Interviewer: What chemical problem does this site on ClpS, the ATP-dependent Clp protease adapter protein, pose for a binder?

Designer: Its helices and an adjoining loop mix hydrophobic side chains with charged ones, mostly acidic. A binder has to cover the greasy surface without stripping water from charges it cannot pair.

Interviewer: The target sequence is: MSDNDIVLKPKTKTKPKVDRPKLYKIILVNDDYTPREFVVMVLKAVFRMDEDTCYRVMMTAHKLGSCVVMVCARDIAETKAQEAIDLAKSADFPLMFTTEPEE

The starting design, a 91-residue minibinder, is: SDEATRGMPAGEAMFYLVMHNPFMQPLLRRIAEGSEDIYELFKFVAERMMKKAVREAESEEAKREIREAHEEVLEEAERIYEEGKARKAAQ

Backbone model:
């Protein structure tokens, strides 16, 4: 069952009186300690990001403090962000991802 | 976790903590599917976990055991990866 946010283009008939499903941004937060190679590995592994996009995301986060990595359904966003955070903790890095509503 | 390895020799404990870690186990399953990106990530994280365990070890014998266990982790991950690649190529 693919409840993946990417499938959420408005087209379904899940109706009754439902508000539109709210999407959530997953945000990479820049830090000065996590090696770039590790960030690339996490972005590829957890977020399925291609290499060129990884470097653009990291560059944006470095310049602006953060960068959106993915927009998806809340449950998926929280799960993926937590997976990435936990892998970083296992490697003893402070790498952080946050989630917030897309408005 | 600490509870799962209480009483184990340092090398055995490290091998267990890496190979049965709830965050590393999903990676091993994806490595078994032939994913090179996940294999590289697993090796990187495992090496970091080994280095931390060596820093925290209280004896030179424990440090040696931990480094040896790390080589076993890498060997097992490689075996899983090569078998996963072979299965994928046979499709």

How are its variants judged?

Designer: Structures and binding effects alike are computed from modelled interfaces, not measured. Each round compares one binder substitution with the reference, the best design so far.

Interviewer: What comes of Arg30→Phe, in the binder's second helix?

Designer: It underperforms in silico. Arg30 hydrogen-bonds to the backbone of target Ala45, despite lying near the target's positive Arg48. Phenylalanine removes that like-charge pairing but cannot make the bond, which may matter more. The variant has no reliable placement.

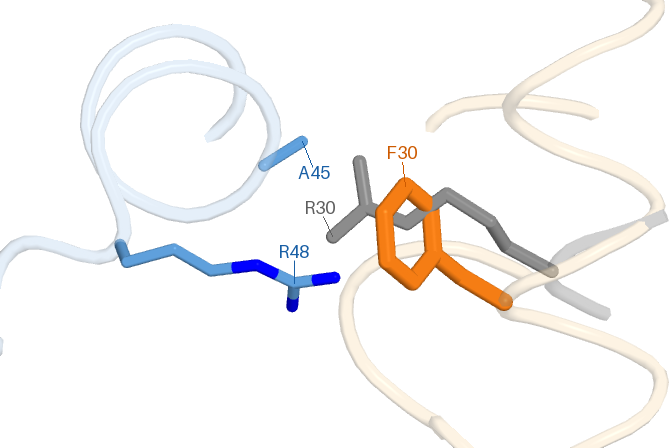
Arg30→Phe, with the old side chain gray, the new one orange, and target Ala45 and Arg48 blue. These views use one predicted model apiece and draw its polar contacts as dashes; the discussion ignores those that don't recur across predictions.

Interviewer: And Arg48→Trp, in the binder's third helix?

Designer: It is predicted to be severely damaging. The binder's arginine hydrogen-bonds to the backbone of target Ala91 and Asp92 and rests against Ala91 and Phe93. With tryptophan, the binding arrangement is uncertain; a rigid double ring may be too bulky beside this loop.

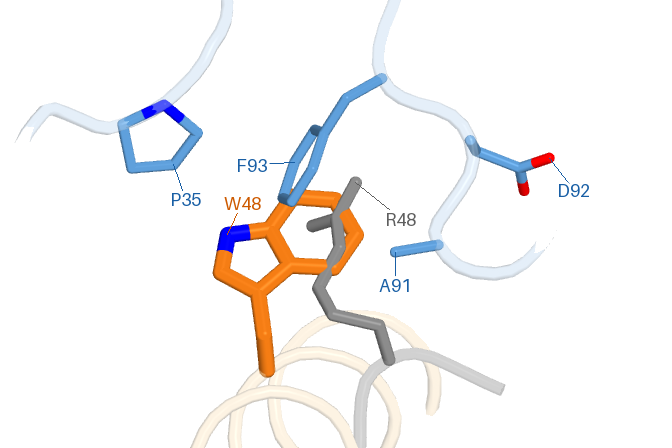
Binder Arg48→Trp with target Pro35, Ala91, Asp92 and Phe93.

Interviewer: How does Leu41→Tyr, on that same helix, fare?

Designer: It underperforms badly in silico. Leu41 nestles against target Phe38 and Met41, a hydrophobic patch. The variant cannot be placed with confidence, but tyrosine plausibly brings too much bulk and a hydroxyl that is costly to bury.

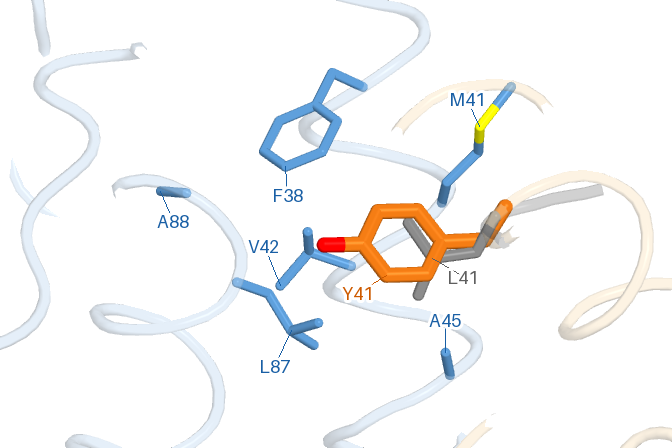
Leu41→Tyr laid onto the earlier design's pose, with target residues including Phe38, Met41, Val42 and Ala45.

Interviewer: What about Phe23→Tyr, in the second helix?

Designer: That is predicted to be tolerated, with no real gain. Either ring lies against target Asp86, and the added hydroxyl finds no new partner. The reference keeps phenylalanine.

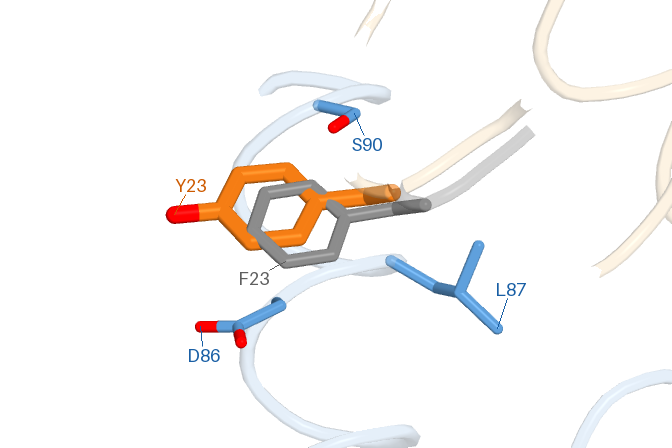
Phe23→Tyr beside target Asp86, Leu87 and Ser90.

Interviewer: What does Phe44→Met do in the third helix?

Designer: The prediction is that it does heavy damage. Phe44 contacts target Phe38, Met41 and Phe93, spanning a helix and the loop. Methionine is hydrophobic too, but its flexible chain may be a poor replacement for a flat ring among aromatic neighbours. No dependable complex emerges.

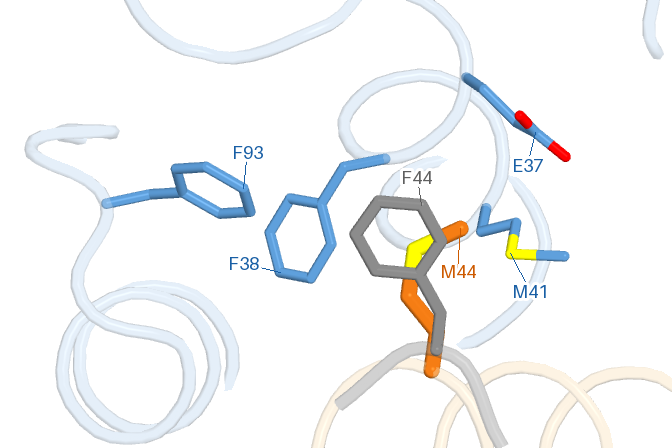
Phe44→Met with target Glu37, Phe38, Met41 and Phe93.

Interviewer: And Phe44→Leu?

Designer: It underperforms in silico, though less severely. Whether leucine keeps the ring's contacts with target Phe38, Met41 and Phe93 is unclear, because the binder's position is unresolved. Both substitutions suggest that hydrophobicity alone is insufficient here.

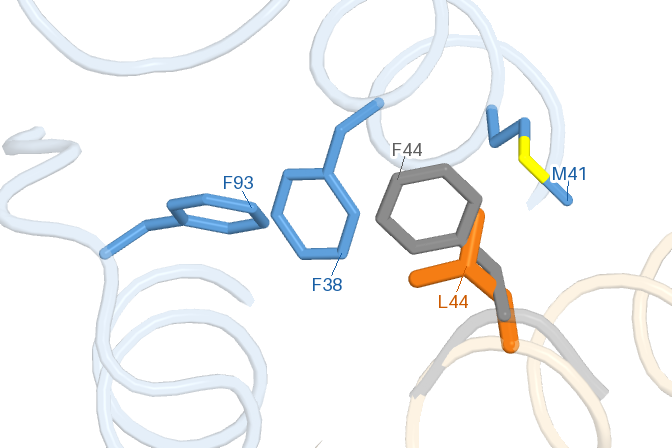
Phe44→Leu with target Phe38, Met41 and Phe93.

Interviewer: How about Glu40→Ala, one turn earlier?

Designer: It is level with the reference in silico and is not kept. Glutamate and alanine each only graze target Met41, so removing the charge probably changes little at the interface.

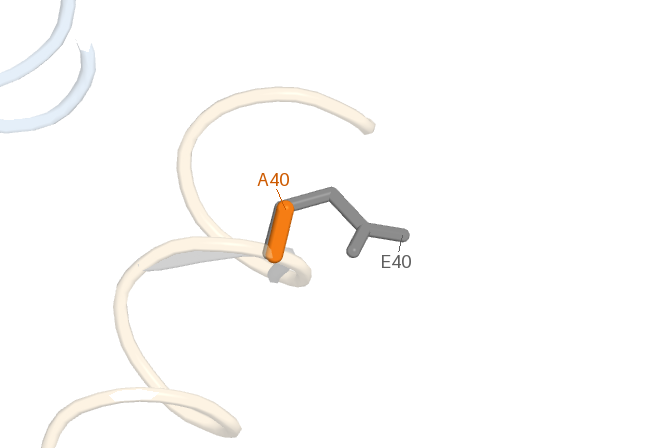
Glu40→Ala, with no target residue near enough to draw.

Interviewer: What happens with Leu41→Gln?

Designer: This is predicted to be highly damaging. Glutamine is roughly leucine's size, so polarity is the likelier problem: its amide would give up water to face the nonpolar side chains of target Phe38 and Met41. That is an inference, since the modelled arrangement is unreliable.

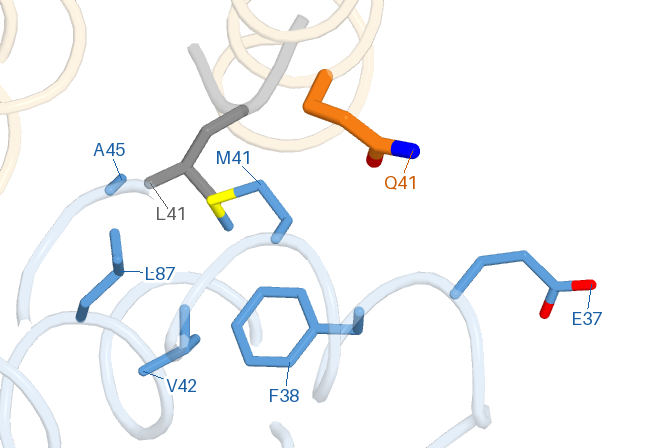
Leu41→Gln among target residues including Phe38, Met41, Val42 and Leu87.

Interviewer: And the binder's Arg48→Gln?

Designer: It outperforms the starting design in silico and becomes the reference. Glutamine stays against target Ala91 and Phe93 while giving up arginine's backbone hydrogen bonds to Ala91 and Asp92. The contacts alone don't explain the gain. Perhaps a smaller, neutral side chain fits beside the loop more easily than arginine or tryptophan.

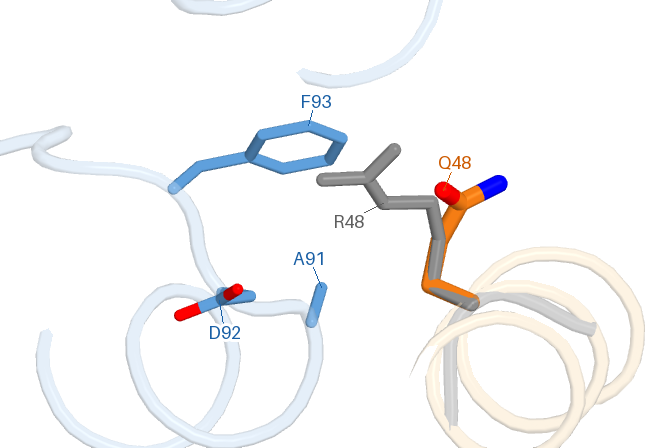
Binder Arg48→Gln beside target Ala91, Asp92 and Phe93.

Interviewer: With Gln48 in the binder, what does Arg30→Phe do?

Designer: Again it is predicted to be damaging. In this reference, Arg30 forms a salt bridge with target Glu83 as well as its bond to Ala45. Phenylalanine holds no consistent contact. Binder Leu27 also loses target Leu87, and binder Leu41 loses target Phe38, suggesting that the arginine helps seat both helices.

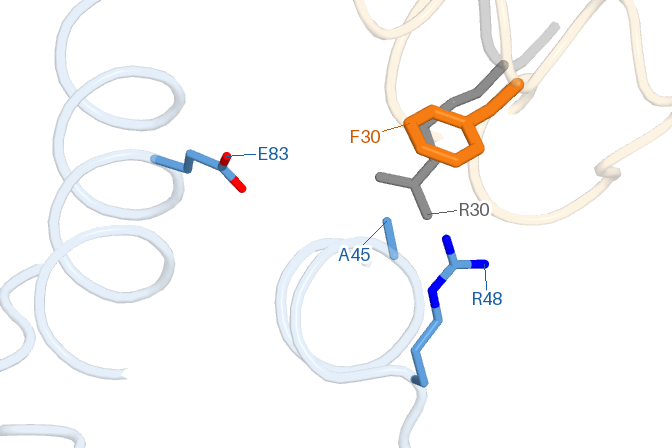
Arg30→Phe with target Ala45, Arg48 and Glu83.

Interviewer: What is the outcome for Lys52→Met, in the third helix?

Designer: In silico it underperforms by a wide margin. Lys52 only brushes target Asp92, which hardly accounts for so large an effect, and the variant gives no trustworthy structure to inspect. A positive charge near that acidic residue may matter even without close contact.

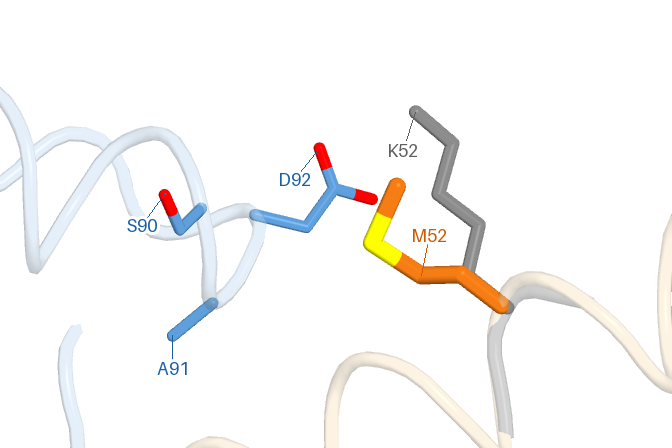
Lys52→Met laid onto the earlier design's pose, with target Ser90, Ala91 and Asp92.

Interviewer: And Glu40→Gln?

Designer: It is predicted to be neutral, so Glu40 stays. The amide, like the acid, merely skims target Met41. Together with alanine, it suggests that this position is peripheral.

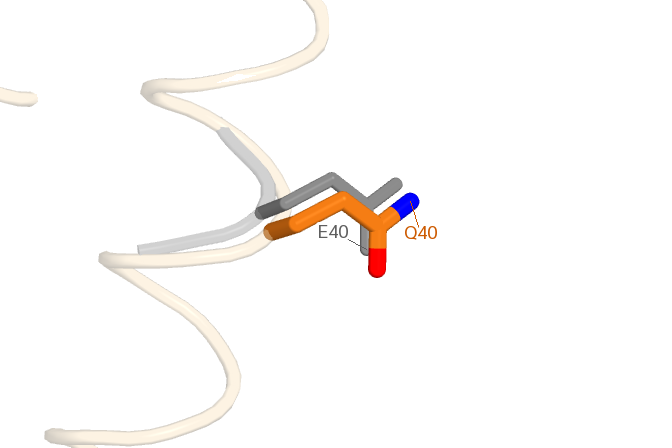
Glu40→Gln, with no target residue within drawing distance.

Interviewer: What does the round with Phe23→Ala show?

Designer: The variant strongly outperforms the reference in silico and replaces it, carrying Gln48 along. Alanine touches target Asp86 just as phenylalanine does, so no new contact explains this. A large ring, whether phenylalanine or tyrosine, may crowd the aspartate or shield it from water, while a methyl group leaves room.

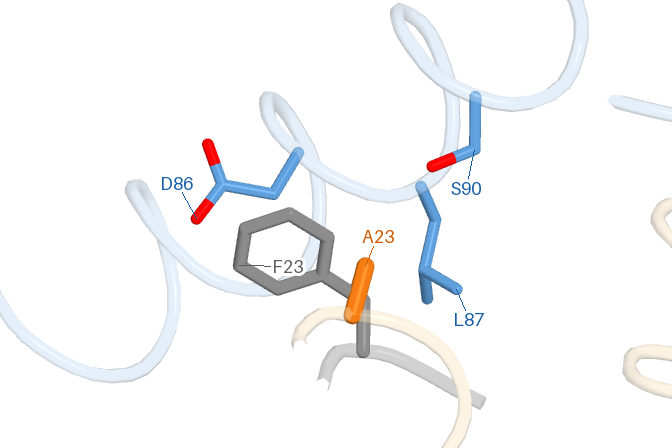
Phe23→Ala facing target Asp86, Leu87 and Ser90.

Interviewer: How does Ile38→Ser, early in the third helix, compare?

Designer: It is predicted to be advantageous, and joins Ala23 and Gln48 in the reference. Isoleucine presses against target Ala45, whereas serine scarcely reaches it. Meanwhile binder Pro26 gains contact with target Glu83, and binder Arg30 is no longer close to the target's Arg48. Less bulk may let the binder settle with less charge repulsion.

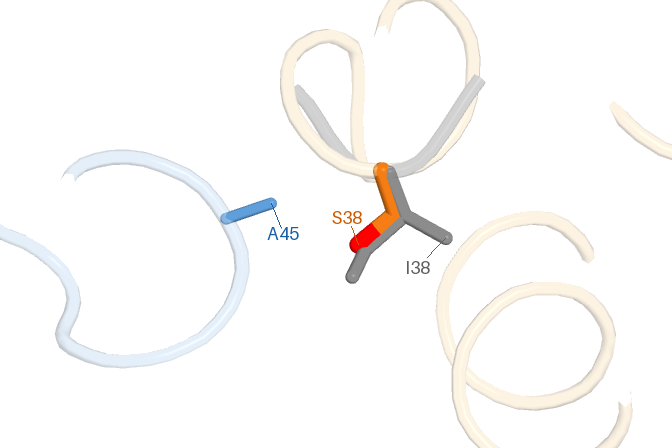
Ile38→Ser next to target Ala45.

Interviewer: What about Phe44→Tyr?

Designer: Tyrosine is predicted to be tolerated, without displacing the reference. It preserves the contacts phenylalanine now makes with target Glu37, Phe38, Met41 and Phe93, and adds a hydrogen bond to Glu37. That bond may only replace bonds to water. Set beside methionine and leucine, the result points to the aromatic ring as the useful feature.

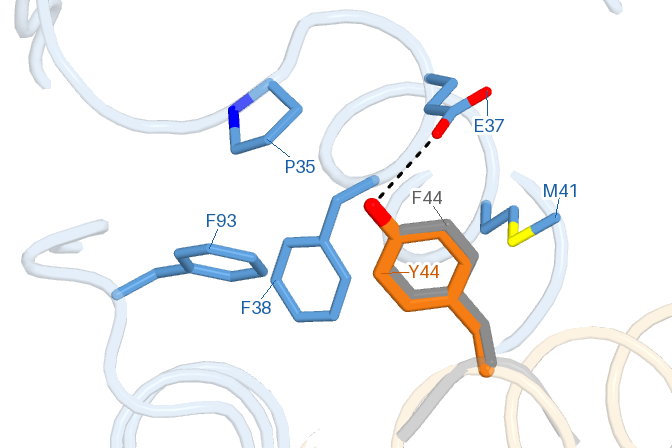
Phe44→Tyr with target Pro35, Glu37, Phe38, Met41 and Phe93.

Interviewer: And Ala23→Ser?

Designer: The two perform about equally in silico, and alanine stays. Serine keeps the contact with target Asp86 and hydrogen-bonds to target Ser90. Small size seems to count for more here than an extra polar interaction.

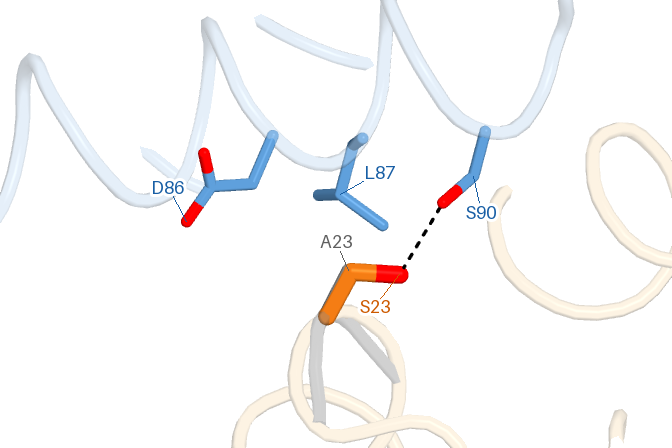
Ala23→Ser beside target Asp86, Leu87 and Ser90.

Interviewer: What follows from Leu41→Glu?

Designer: Severe damage is predicted. In this reference, leucine sits against target Phe38, Met41, Val42 and Ala45. The glutamate variant has no well-defined placement, and burying a charge there would probably be expensive. All three replacements at this position bring a polar group to a nonpolar patch.

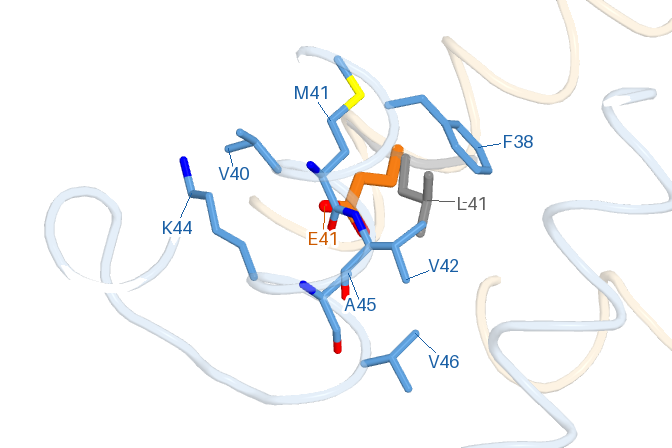
Leu41→Glu laid onto the earlier design's pose, with target residues including Phe38, Met41, Val42 and Ala45.

Interviewer: How does Ala23→Val do?

Designer: It is predicted to be tolerated, leaving the reference unchanged. Valine reaches target Leu87 as well as Asp86. Binder Arg55 gains a salt bridge with target Asp92, while binder Val45 loses target Ser90. These shifts may offset one another, and the position appears to have room for a small branched side chain.

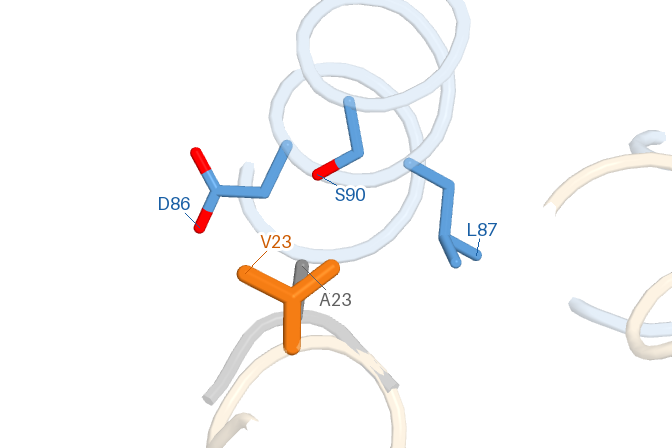
Ala23→Val with target Asp86, Leu87 and Ser90.

Interviewer: And Ser38→Leu?

Designer: It greatly underperforms in silico, so serine stays. Leucine restores close contact with target Ala45, but binder Pro26 loses target Glu83 and binder Arg30 is again near target Arg48, reversing the changes seen with serine. Binder Ala23 does gain target Leu87, and binder Arg55 pairs with target Asp92. Even so, leucine and isoleucine together suggest that bulk here seats the binder less favourably.

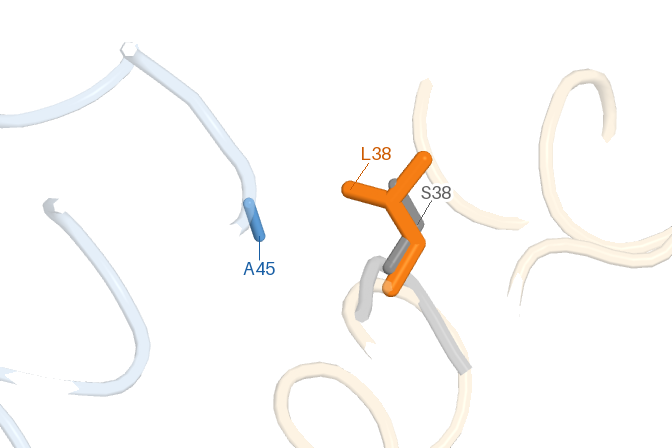
Ser38→Leu next to target Ala45.

Interviewer: Which design ranks highest overall?

Designer: The one with Phe23→Ala + Ile38→Ser + Arg48→Gln. It far outperforms the start in silico, and its interface is modelled with confidence.

Its sequence is: SDEATRGMPAGEAMFYLVMHNPAMQPLLRRIAEGSEDSYELFKFVAEQMMKKAVREAESEEAKREIREAHEEVLEEAERIYEEGKARKAAQ

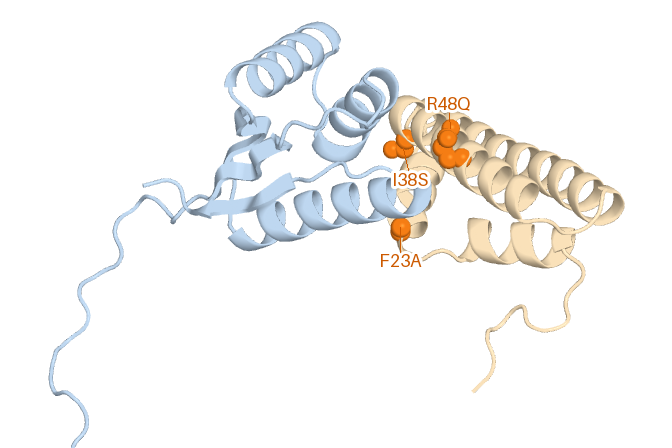
The whole final complex, with the target pale blue, the binder pale orange and the side chains that differ from the start as orange spheres.

Interviewer: So what does this target want from a binder?

Designer: The predictions favour a hydrophobic centre on the binder's third helix. That means leucine at 41, against target Phe38, Met41, Val42 and Ala45, and phenylalanine or tyrosine at 44, reaching across to target Phe93. Around them, binder Leu27 meets target Leu87, binder Val45 and Met49 meet target Ser90, and binder Asp37 meets target Lys44 and Ala45, although no substitution tests those positions.

They also favour positive side chains facing the acidic rim: in the final model, binder Arg30 pairs with target Glu83, and binder Lys52 with target Asp92. Elsewhere on the binder, modest size is preferred, with alanine, serine or valine at 23, serine at 38 and glutamine at 48. Position 40 accepts glutamate, alanine or glutamine.

For predicted binding, the things to avoid are polar groups at 41, loss of the ring at 44, hydrophobic replacements for the charges at 30 and 52, and bulky side chains at 23, 38 and 48.